The target is a MoaD/ThiS family protein from Actinomycetota.

Target sequence: MKVKLRNPDRLLEISGPRTVTALLNQLEVVSEGVLVIRDATLLTRDERLGPDDEIEIRPVLSGGSHPAGDGR

Starting antibody Fv, with each chain numbered sequentially: VH: EVQLVESGGGLVQPGGSLRLSCAASGFSVSSYYMHWVRQAPGKGLEWVAGIKPSRGLIYYADSVKGRFTISADTSKNTAYLQMNSLRAEDTAVYYCARADFWKGHAFDYWGQGTLVTVSS VL: DIQMTQSPSSLSASVGDRVTITCRASQFVDSDYLAWYQQKPGKAPKLLIYGASNLESGVPSRFSGSGSGTDFTLTISSLQPEDFATYYCQQTSPYLATFGQGTKVEIK

Predicted starting complex, target first:
């Protein structure tokens, strides 16, 4: 899966994690401190992930805005 | 090398139908957002529809909802635009484009375009 | 819906001029979802800038982008003969991509 982290921007190609929780654990990211986004949708920690998923991870306080999904 | 080739444009009467094809090479359409963008003669670019086949996600511009259907056949590496109930204002060059996640979904590759003319 | 309004709609300039084109969104646009394109007559658009300020591979360094929120700018630092074209901004959200109306740059 393709993963984009923000602040600082990092682009990673990752395999293995099947849930948001597993992904955040592999990245050593504190789950309460980030928003996890797939296709303009905020994901919960239990959300399942696939090998072709495109995931954005943002710090909760970074930029102070949500992805375009908020404008839906 | 990434390549997109549109086909299926032509002359059609109002109320008629056409199916456009966008044959892709150099990448798998299943993993990307694929888009249709049109340009009426002497006018600007208008986004029409988008699809992400691996996610089953489909989006339409309001001007074409209910008349146009975007689809993809991943075994043929091809996206389609089925255009029904065509109107004179649908006359345009139709481009297909690929959006790249790494580039904020910017359209990094475009086809050459295919002309659709809706006229009596 | 987000409306993208470019200014000016057209301009005339000479080779070597600094050209500035603005794009104003009717709502907040995340900079990561803002792109600029160049289109020459009879050809498909070409990506110049993505994420408001990132130069696409193979695009000359005289092109630059800036801005955030609702106001974005494309700059050509020293206009070349091959830069006479129409330029479009785009909000690139996958569920509602929206183009500006275009800015035509012509020879003075």
């Amino acid at each position: 899966m393709k993963v984009k982290l923000r602040n600082p921007d990092r682009l990673l190609e990752i395999s293995g994690p099947r849930t948001v929780t597993a992904l955040l654990n592999q990245l050593e990211v504190v789950s309460e401190g980030v928003l996890v986004i797939r296709d303009a949708t905020l994901l919960t920690r239990d959300e399942r992930l696939g090998p072709d998923d495109e995931i954005e991870i943002r710090p909760v306080l970074s930029g102070g805005s949500h992805p375009a999904g908020d404008g839906r | 090398e990434v390549q997109l080739v549109e086909s299926g444009g032509g002359l059609v009467q109002p109320g008629g139908s056409l199916r456009l094809s966008c044959a892709a090479s150099g990448f798998s359409v299943s993993s990307y957002y694929m888009h249709w963008v049109r340009q009426a003669p002497g006018k600007g670019l208008e986004w029409v529809a988008g699809i992400k086949p691996s996610r089953g996600l489909i989006y339409y511009a309001d001007s074409v909802k209910g008349r146009f259907t975007i689809s993809a056949d991943t075994s043929k590496n091809t996206a389609y635009l089925q255009m029904n109930s065509l109107r004179a204002e649908d006359t345009a060059v139709y481009y297909c484009a690929r959006a790249d996640f790494w580039k904020g979904h910017a359209f990094d590759y475009w086809g050459q375009g295919t002309l659709v003319t809706v006229s009596s | 819906d987000i409306q993208m309004t470019q200014s000016p709609s057209s301009l005339s300039a000479s080779v070597g001029d600094r050209v500035t084109i603005t794009c104003r969104a009717s709502q907040f646009v995340d900079s990561d979802y803002l792109a600029w394109y160049q289109q020459k007559p009879g050809k498909a658009p070409k990506l110049l800038i993505y994420g408001a300020s990132n130069l696409e591979s193979g695009v000359p360094s005289r092109f630059s982008g800036s801005g955030s929120g609702t106001d974005f700018t494309l700059t050509i630092s020293s206009l070349q003969p091959e830069d006479f074209a129409t330029y479009y901004c785009q909000q690139t959200s996958p569920y509602l991509a929206t183009f500006g109306q275009g800015t035509k740059v012509e020879i003075k």

All structures and binding effects described here are inferred by computation, and none has been observed experimentally.

With light Tyr33→Asp, in CDR-L1, the predicted affinity of the binder for the target rises. The tyrosine donates a hydrogen bond to the target's Glu56, whereas the aspartate forms a salt bridge with the target's Arg58. The new charge pair appears to outweigh both the like charge of nearby Glu56 and a lost salt bridge between light Asp32 and the target's Arg6. The edit is carried forward.

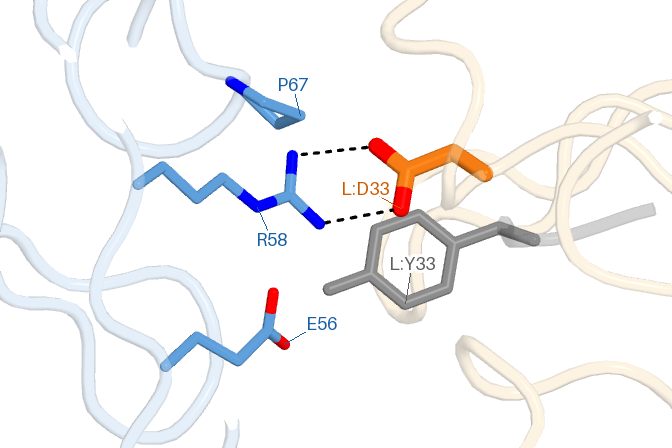
Light Tyr33→Asp near the target's Glu56 and Arg58, with the old side chain gray, the new one orange and target residues blue. Only one of the repeated predictions is pictured each time, with dashes for its possible hydrogen bonds; only those that persist from model to model count as bonds in the text.

The variant combining heavy Tyr33→Asp, Phe101→Trp and Trp102→Phe is predicted to underperform the running best by a wide margin. Before the edits, Tyr33 of CDR-H1 hydrogen-bonds to the target's Asp39, while the two CDR-H3 rings lie against its strands, Phe101 on Lys2, Lys4, Glu54, Ile55 and Glu56, and Trp102 on Lys2 and Leu11. Afterward, the binder has no reliable placement. An aspartate facing Asp39 could be repelled, but this step cannot separate the three effects.

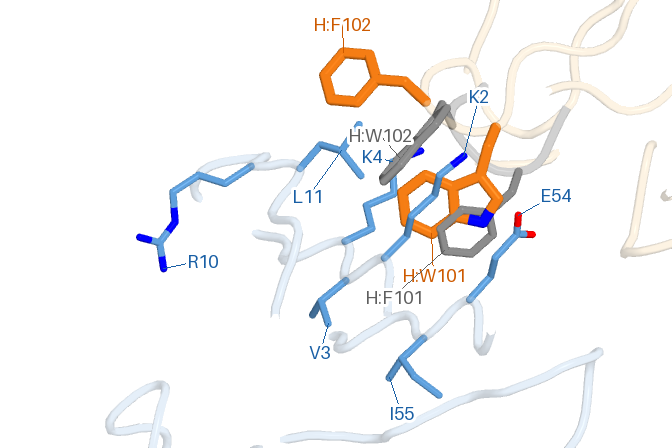
Heavy Phe101→Trp and Trp102→Phe beside the target's Lys2, Lys4, Leu11 and Glu54.

Modelled binding, given heavy Trp102→Phe alone, rises. The smaller ring keeps the contacts with the target's Lys2 and Leu11, and the binder shifts. Heavy Ser30 and Ser31 now hydrogen-bond to the target's Asp52, and heavy Tyr32 to its Lys2, although the salt bridges from heavy Lys52 to Asp39 and light Asp30 to Arg58 lapse. Phenylalanine may let CDR-H1 settle closer while still covering the same greasy surface. This variant becomes the running best.

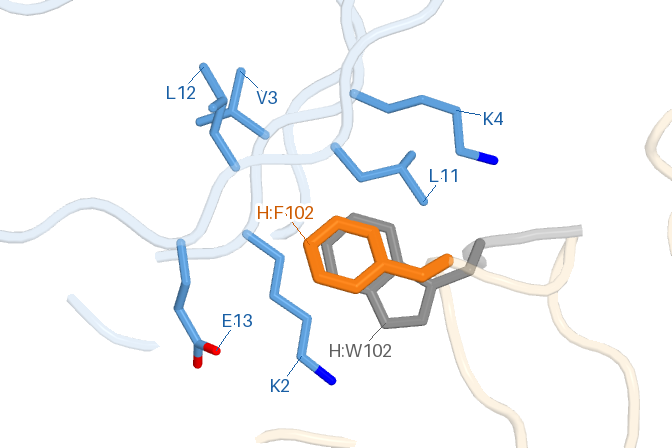
Heavy Trp102→Phe beside the target's Lys2, Leu11 and Glu13.

Versus the running best, the light Ser93→Val variant is probably the weaker binder. Neither side chain at this CDR-L3 position makes lasting contact with the target. The salt bridges lost in the preceding step return, but heavy Ser30 and Lys52 lose hydrogen bonds to the target's Asp52. The effect seems indirect, perhaps because branched valine alters the loop's shape. Serine stays.

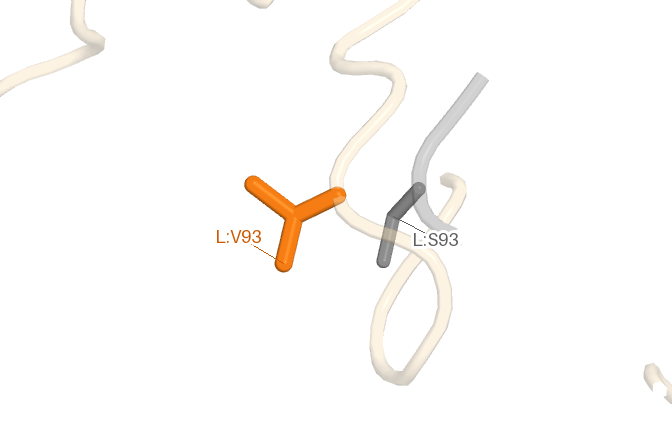
Light Ser93→Val, with no target residue near enough to be drawn.

The binder bearing heavy Tyr33→Phe is expected to stick to the target less well than the running best. Removing the hydroxyl removes the hydrogen bond to the target's Asp39, leaving a ring that only grazes Asp39 and Glu54. Heavy Ser30 also loses its bond to the target's Asp52. In this setting, the acidic patch appears to favor a donor, and tyrosine is retained.

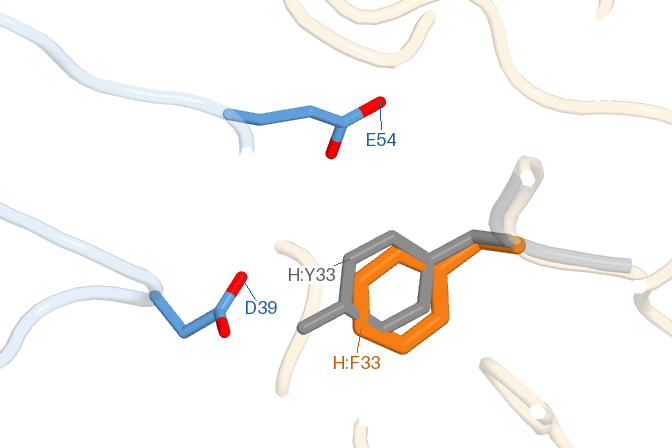
Heavy Tyr33→Phe near the target's Asp39 and Glu54.

With heavy Gly104→Leu, in CDR-H3, the computed affinity falls. Glycine only brushes the target's Lys4, while leucine rests on its Leu11, and the neighboring phenylalanines gain packing too. However, the backbone hydrogen bond from heavy Phe101 to the target's Lys4 disappears, along with those from heavy Ser30 and Tyr32. The added bulk seems to buy nonpolar contact at the expense of polar alignment, and glycine stays.

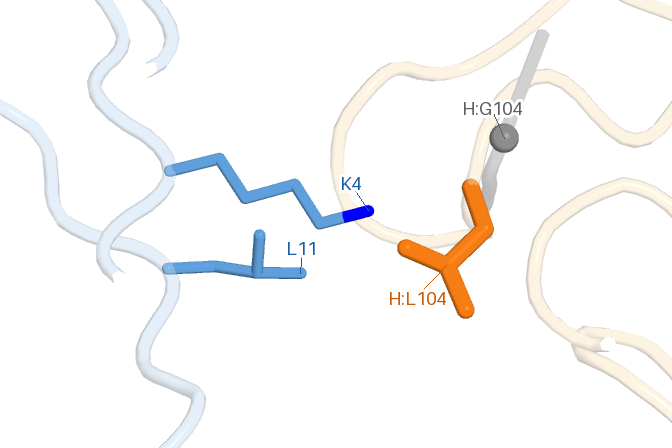
Heavy Gly104→Leu near the target's Lys4 and Leu11.

The heavy Tyr33→His variant's predicted binding roughly parallels that of the running best. Histidine trades the hydrogen bond to the target's Asp39 for one to its Glu54. Taken with the phenylalanine result, this suggests that a ring able to donate to either carboxylate serves here. The running best is unchanged.

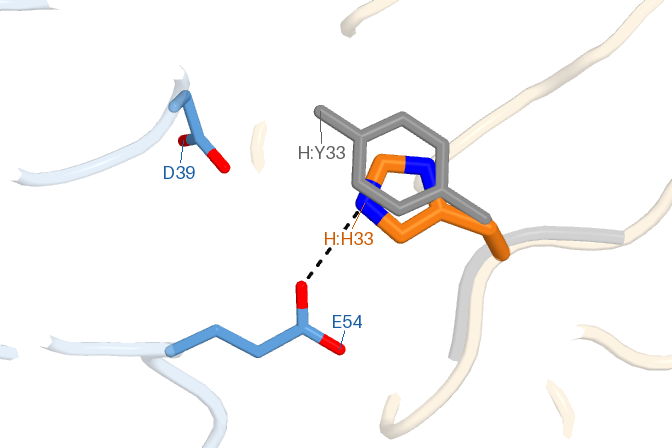
Heavy Tyr33→His near the target's Asp39 and Glu54.

Predicted binding, given heavy His105→Lys in CDR-H3, rises. Histidine hydrogen-bonds to the target's Glu54, yet lysine has no persistent partner, so direct contacts do not explain the gain. Longer-range attraction to the acidic patch is one possibility. Lysine joins the running best.

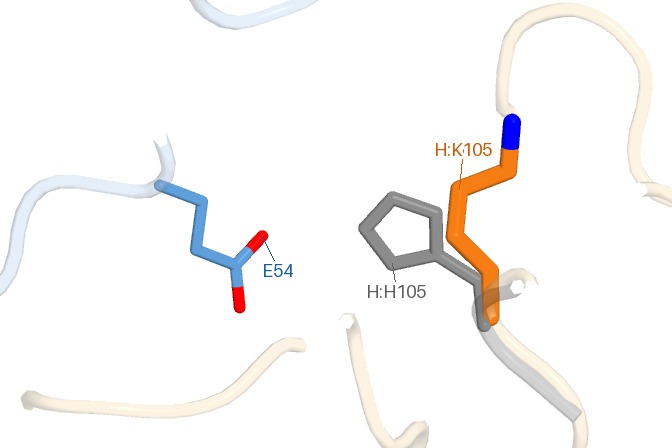
Heavy His105→Lys near the target's Glu54.

Versus this new running best, the heavy Tyr33→Phe variant is probably a much weaker binder. The hydrogen bond to the target's Asp39 again vanishes, as does the one between heavy Ser30 and the target's Asp52, and the ring makes only glancing contact with Glu54. Lys105 evidently does not make up for the missing hydroxyl, and the edit is set aside.

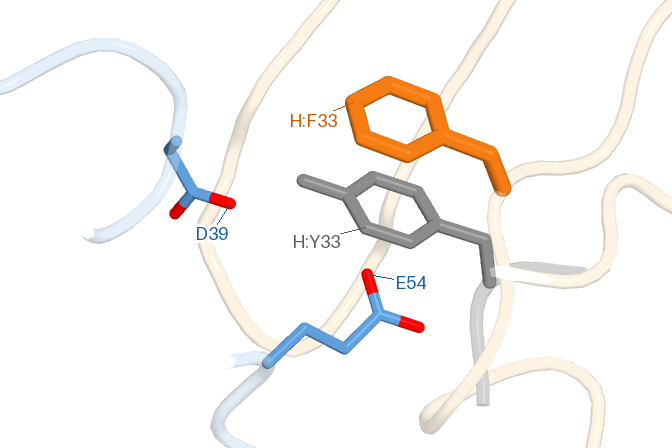
Heavy Tyr33→Phe beside the target's Asp39 and Glu54.

The binder bearing heavy Tyr33→Glu, Leu57→Ile and Phe102→Glu is predicted to stick far less well than the running best. The original residues supply the hydrogen bond to the target's Asp39, packing from CDR-H2 on that same aspartate, and cover for its Lys2 and Leu11. The variant cannot be positioned with confidence. Carboxylates beside an acid and against a leucine are both plausible liabilities, though no single edit can be blamed.

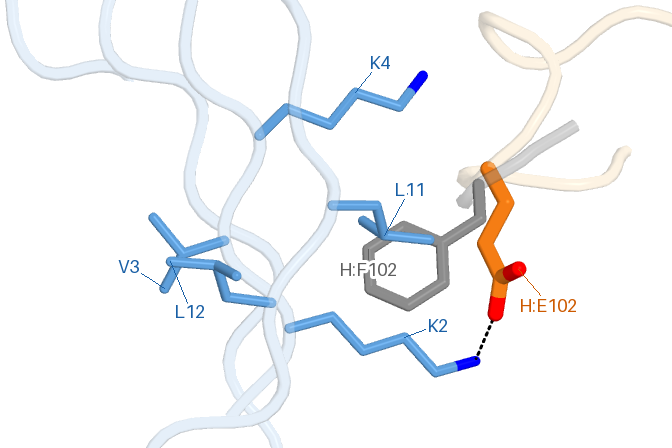
Heavy Phe102→Glu beside the target's Lys2, Lys4 and Leu11.

With heavy Phe101→His, the modelled affinity falls sharply. Phenylalanine spans the target's Lys2, Lys4, Glu54, Ile55 and Glu56, whereas histidine yields no dependable binding geometry. These residues are mostly charged, but their carbon stems can form a nonpolar bed, which a smaller, polar ring probably fills poorly. Phenylalanine stays.

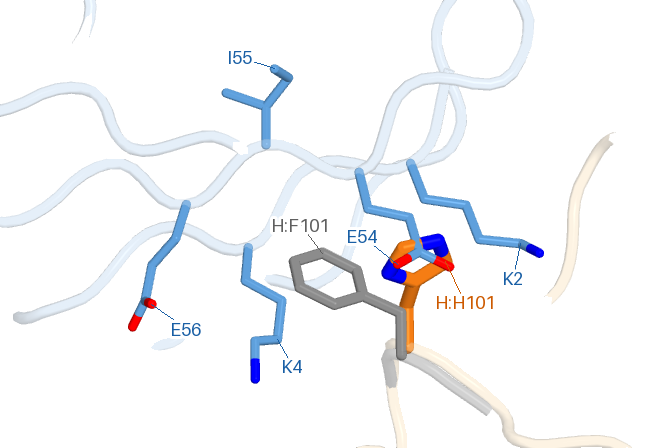
Heavy Phe101→His, overlaid on the earlier design's pose, near the target's Lys2, Lys4, Glu54 and Ile55.

The variant combining heavy Tyr32→Ser, heavy Tyr33→Phe and light Tyr95→Met is predicted to outperform the running best. The heavy edits give up hydrogen bonds to the target's Lys2 and Asp39, and the bonds to its Asp52 go as well. In CDR-L3, methionine lies against the target's Asp39 and Ala40 as tyrosine did. Meanwhile, heavy Lys52 packs and forms a salt bridge with Asp39, and light Pro94 reaches Ala40. The grip seems to move toward this target loop, which may explain why Phe33 is now tolerated. All three edits are carried forward, with their separate shares unresolved by this step.

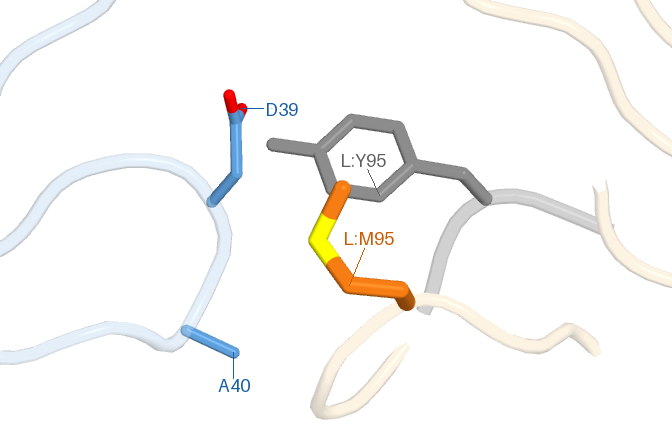
Light Tyr95→Met beside the target's Asp39 and Ala40.

Computed binding, given the reversal light Met95→Tyr, drops steeply. Tyrosine keeps the contacts with the target's Asp39 and Ala40 and even adds a hydrogen bond to the Ala40 backbone, but heavy Lys52 no longer packs against Asp39. This isolates methionine as important in the current design, perhaps because its flexible chain fits the loop more closely than a rigid ring. It is retained.

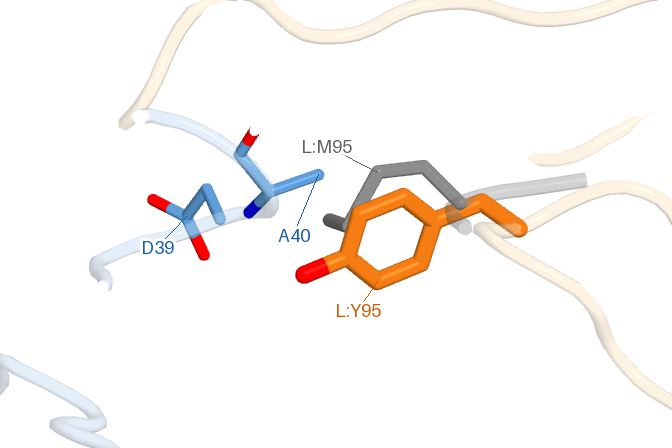
Light Met95→Tyr beside the target's Asp39 and Ala40.

Versus the running best, the variant with heavy Lys105→Gly, light Met95→Tyr and light Ala97→Phe is probably much the weaker binder. Heavy position 105 and light position 97 have no steady hold on the target before or after. Tyr95 now only skims the target's Ala40, and heavy Lys52 again loses its packing on Asp39. The loss of methionine could suffice to explain the result, so little can be said of the other edits. None is kept.

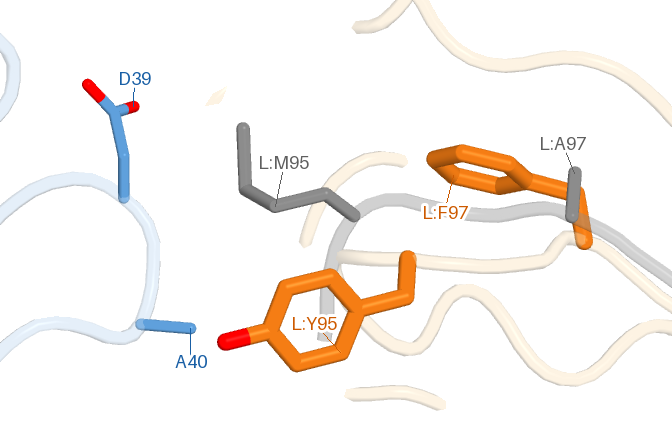
Light Met95→Tyr and Ala97→Phe near the target's Asp39 and Ala40.

The binder bearing heavy Phe101→Trp is expected to stick far less well than the running best. Phenylalanine sits on the target's Lys2, Lys4, Glu54 and Ile55, with a backbone hydrogen bond to Lys4. With tryptophan, no credible pose emerges. Since histidine also fares badly, the site appears to select for size and nonpolar character together, and aromaticity alone is not enough.

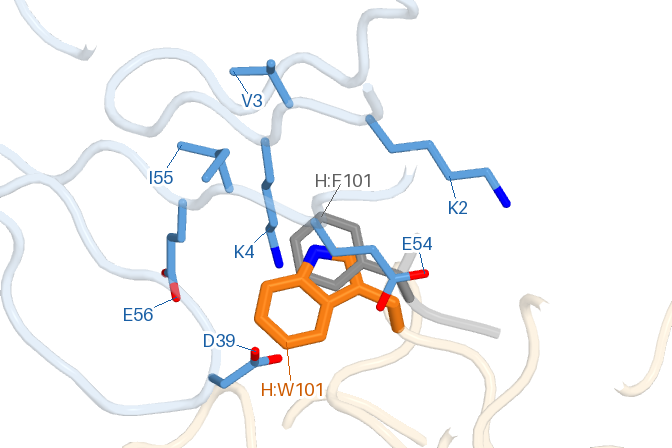
Heavy Phe101→Trp near the target's Lys2, Lys4, Glu54 and Ile55.

With heavy Arg55→Tyr, in CDR-H2, the predicted affinity falls heavily. Arginine forms a salt bridge with the target's Asp39 and lies along its Arg38 despite their like charges. Tyrosine leaves the binder's position uncertain. The charge pair is apparently worth more than any relief from repulsion, and arginine stays.

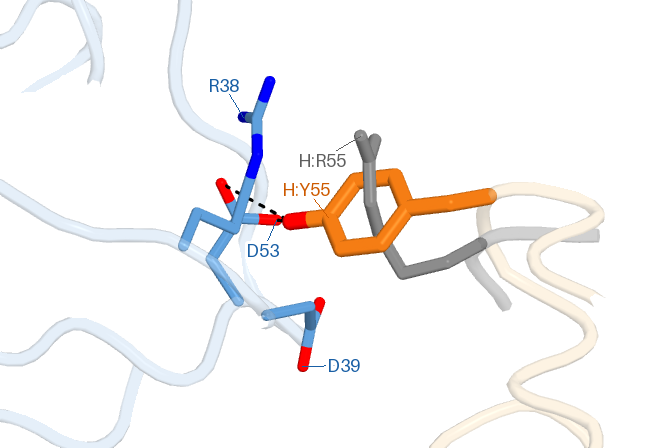
Heavy Arg55→Tyr near the target's Arg38 and Asp39.

The heavy Phe102→Leu variant is computed to underperform the running best severely. Leucine still meets the target's Lys2 and Leu11 but loses the ring's contact with Glu13, and light Pro94 comes away from the target's Ala40. Given the earlier result with tryptophan, a flat ring of moderate size seems to suit this surface best, so phenylalanine remains.

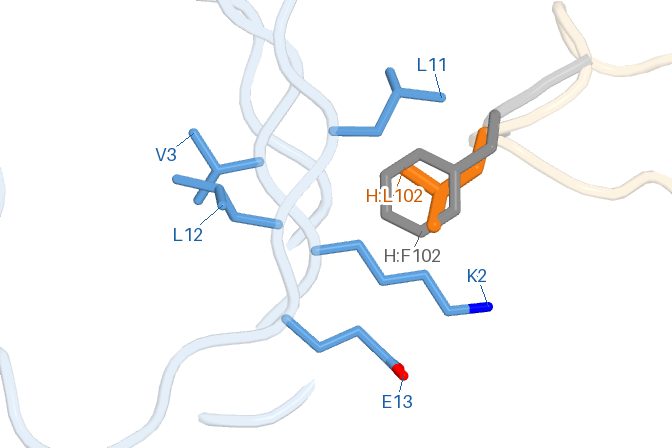
Heavy Phe102→Leu beside the target's Lys2, Leu11 and Glu13.

Modelled binding, given heavy Ser31→Gly, Phe101→Arg and Gly104→His, drops greatly. The edits replace a serine resting on the target's Asp52, the ring lying across its strands, and a glycine close to its Lys4. No trustworthy complex results. Arginine between the target's lysines and added bulk at position 104 are both suspect, but their effects cannot be separated, and the running best stands.

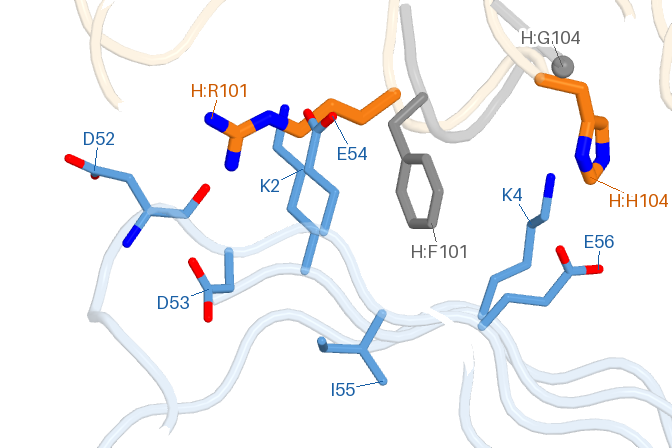
Heavy Phe101→Arg and Gly104→His, overlaid on the earlier design's pose, near the target's Lys2, Lys4 and Glu54.

The best design overall therefore carries heavy Tyr32→Ser, Tyr33→Phe, Trp102→Phe and His105→Lys, with light Tyr33→Asp and Tyr95→Met. It is predicted to bind far better than the starting antibody, through a confidently modelled interface.

Final sequence: VH: EVQLVESGGGLVQPGGSLRLSCAASGFSVSSSFMHWVRQAPGKGLEWVAGIKPSRGLIYYADSVKGRFTISADTSKNTAYLQMNSLRAEDTAVYYCARADFFKGKAFDYWGQGTLVTVSS VL: DIQMTQSPSSLSASVGDRVTITCRASQFVDSDDLAWYQQKPGKAPKLLIYGASNLESGVPSRFSGSGSGTDFTLTISSLQPEDFATYYCQQTSPMLATFGQGTKVEIK

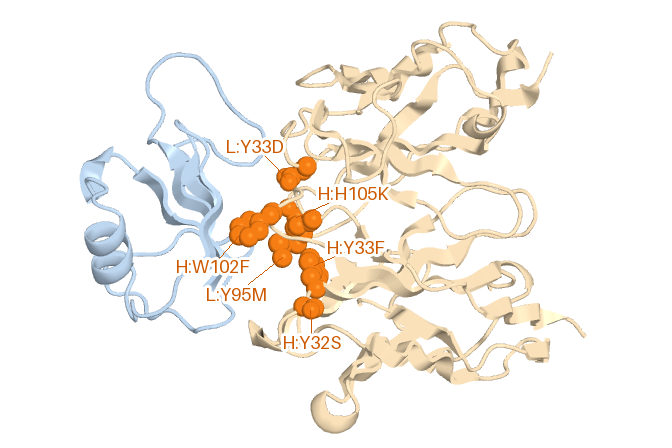
The final complex, with the target pale blue, the binder pale orange and the side chains that differ from the start as orange spheres.

On the target's strands, the predictions favor phenylalanine at heavy 101, over Lys2, Lys4, Glu54 and Ile55, and at heavy 102, over Lys2, Leu11 and Glu13. At the target's Arg38–Ala40 loop, they favor positive charges at heavy 52 and 55 to pair with Asp39, with nonpolar packing from heavy Leu57, light Pro94 and the flexible light Met95. At the edges, light Asp30 and Asp32 pair with the target's Arg6, light Phe28 covers its Pro67 and Ala68, and heavy Ser31 meets its Asp52. Light Asp33 and heavy Lys105 are favored too, although neither holds a steady contact in the final model.

The predictions disfavor other rings at heavy 101, leucine or tryptophan at heavy 102, bulk at heavy 104, valine at light 93 and loss of the charge at heavy 55. They favor a hydrogen-bond donor at heavy 33 unless its removal comes with heavy Ser32 and light Met95, and in that setting they strongly disfavor tyrosine at light 95, even though it can add a hydrogen bond.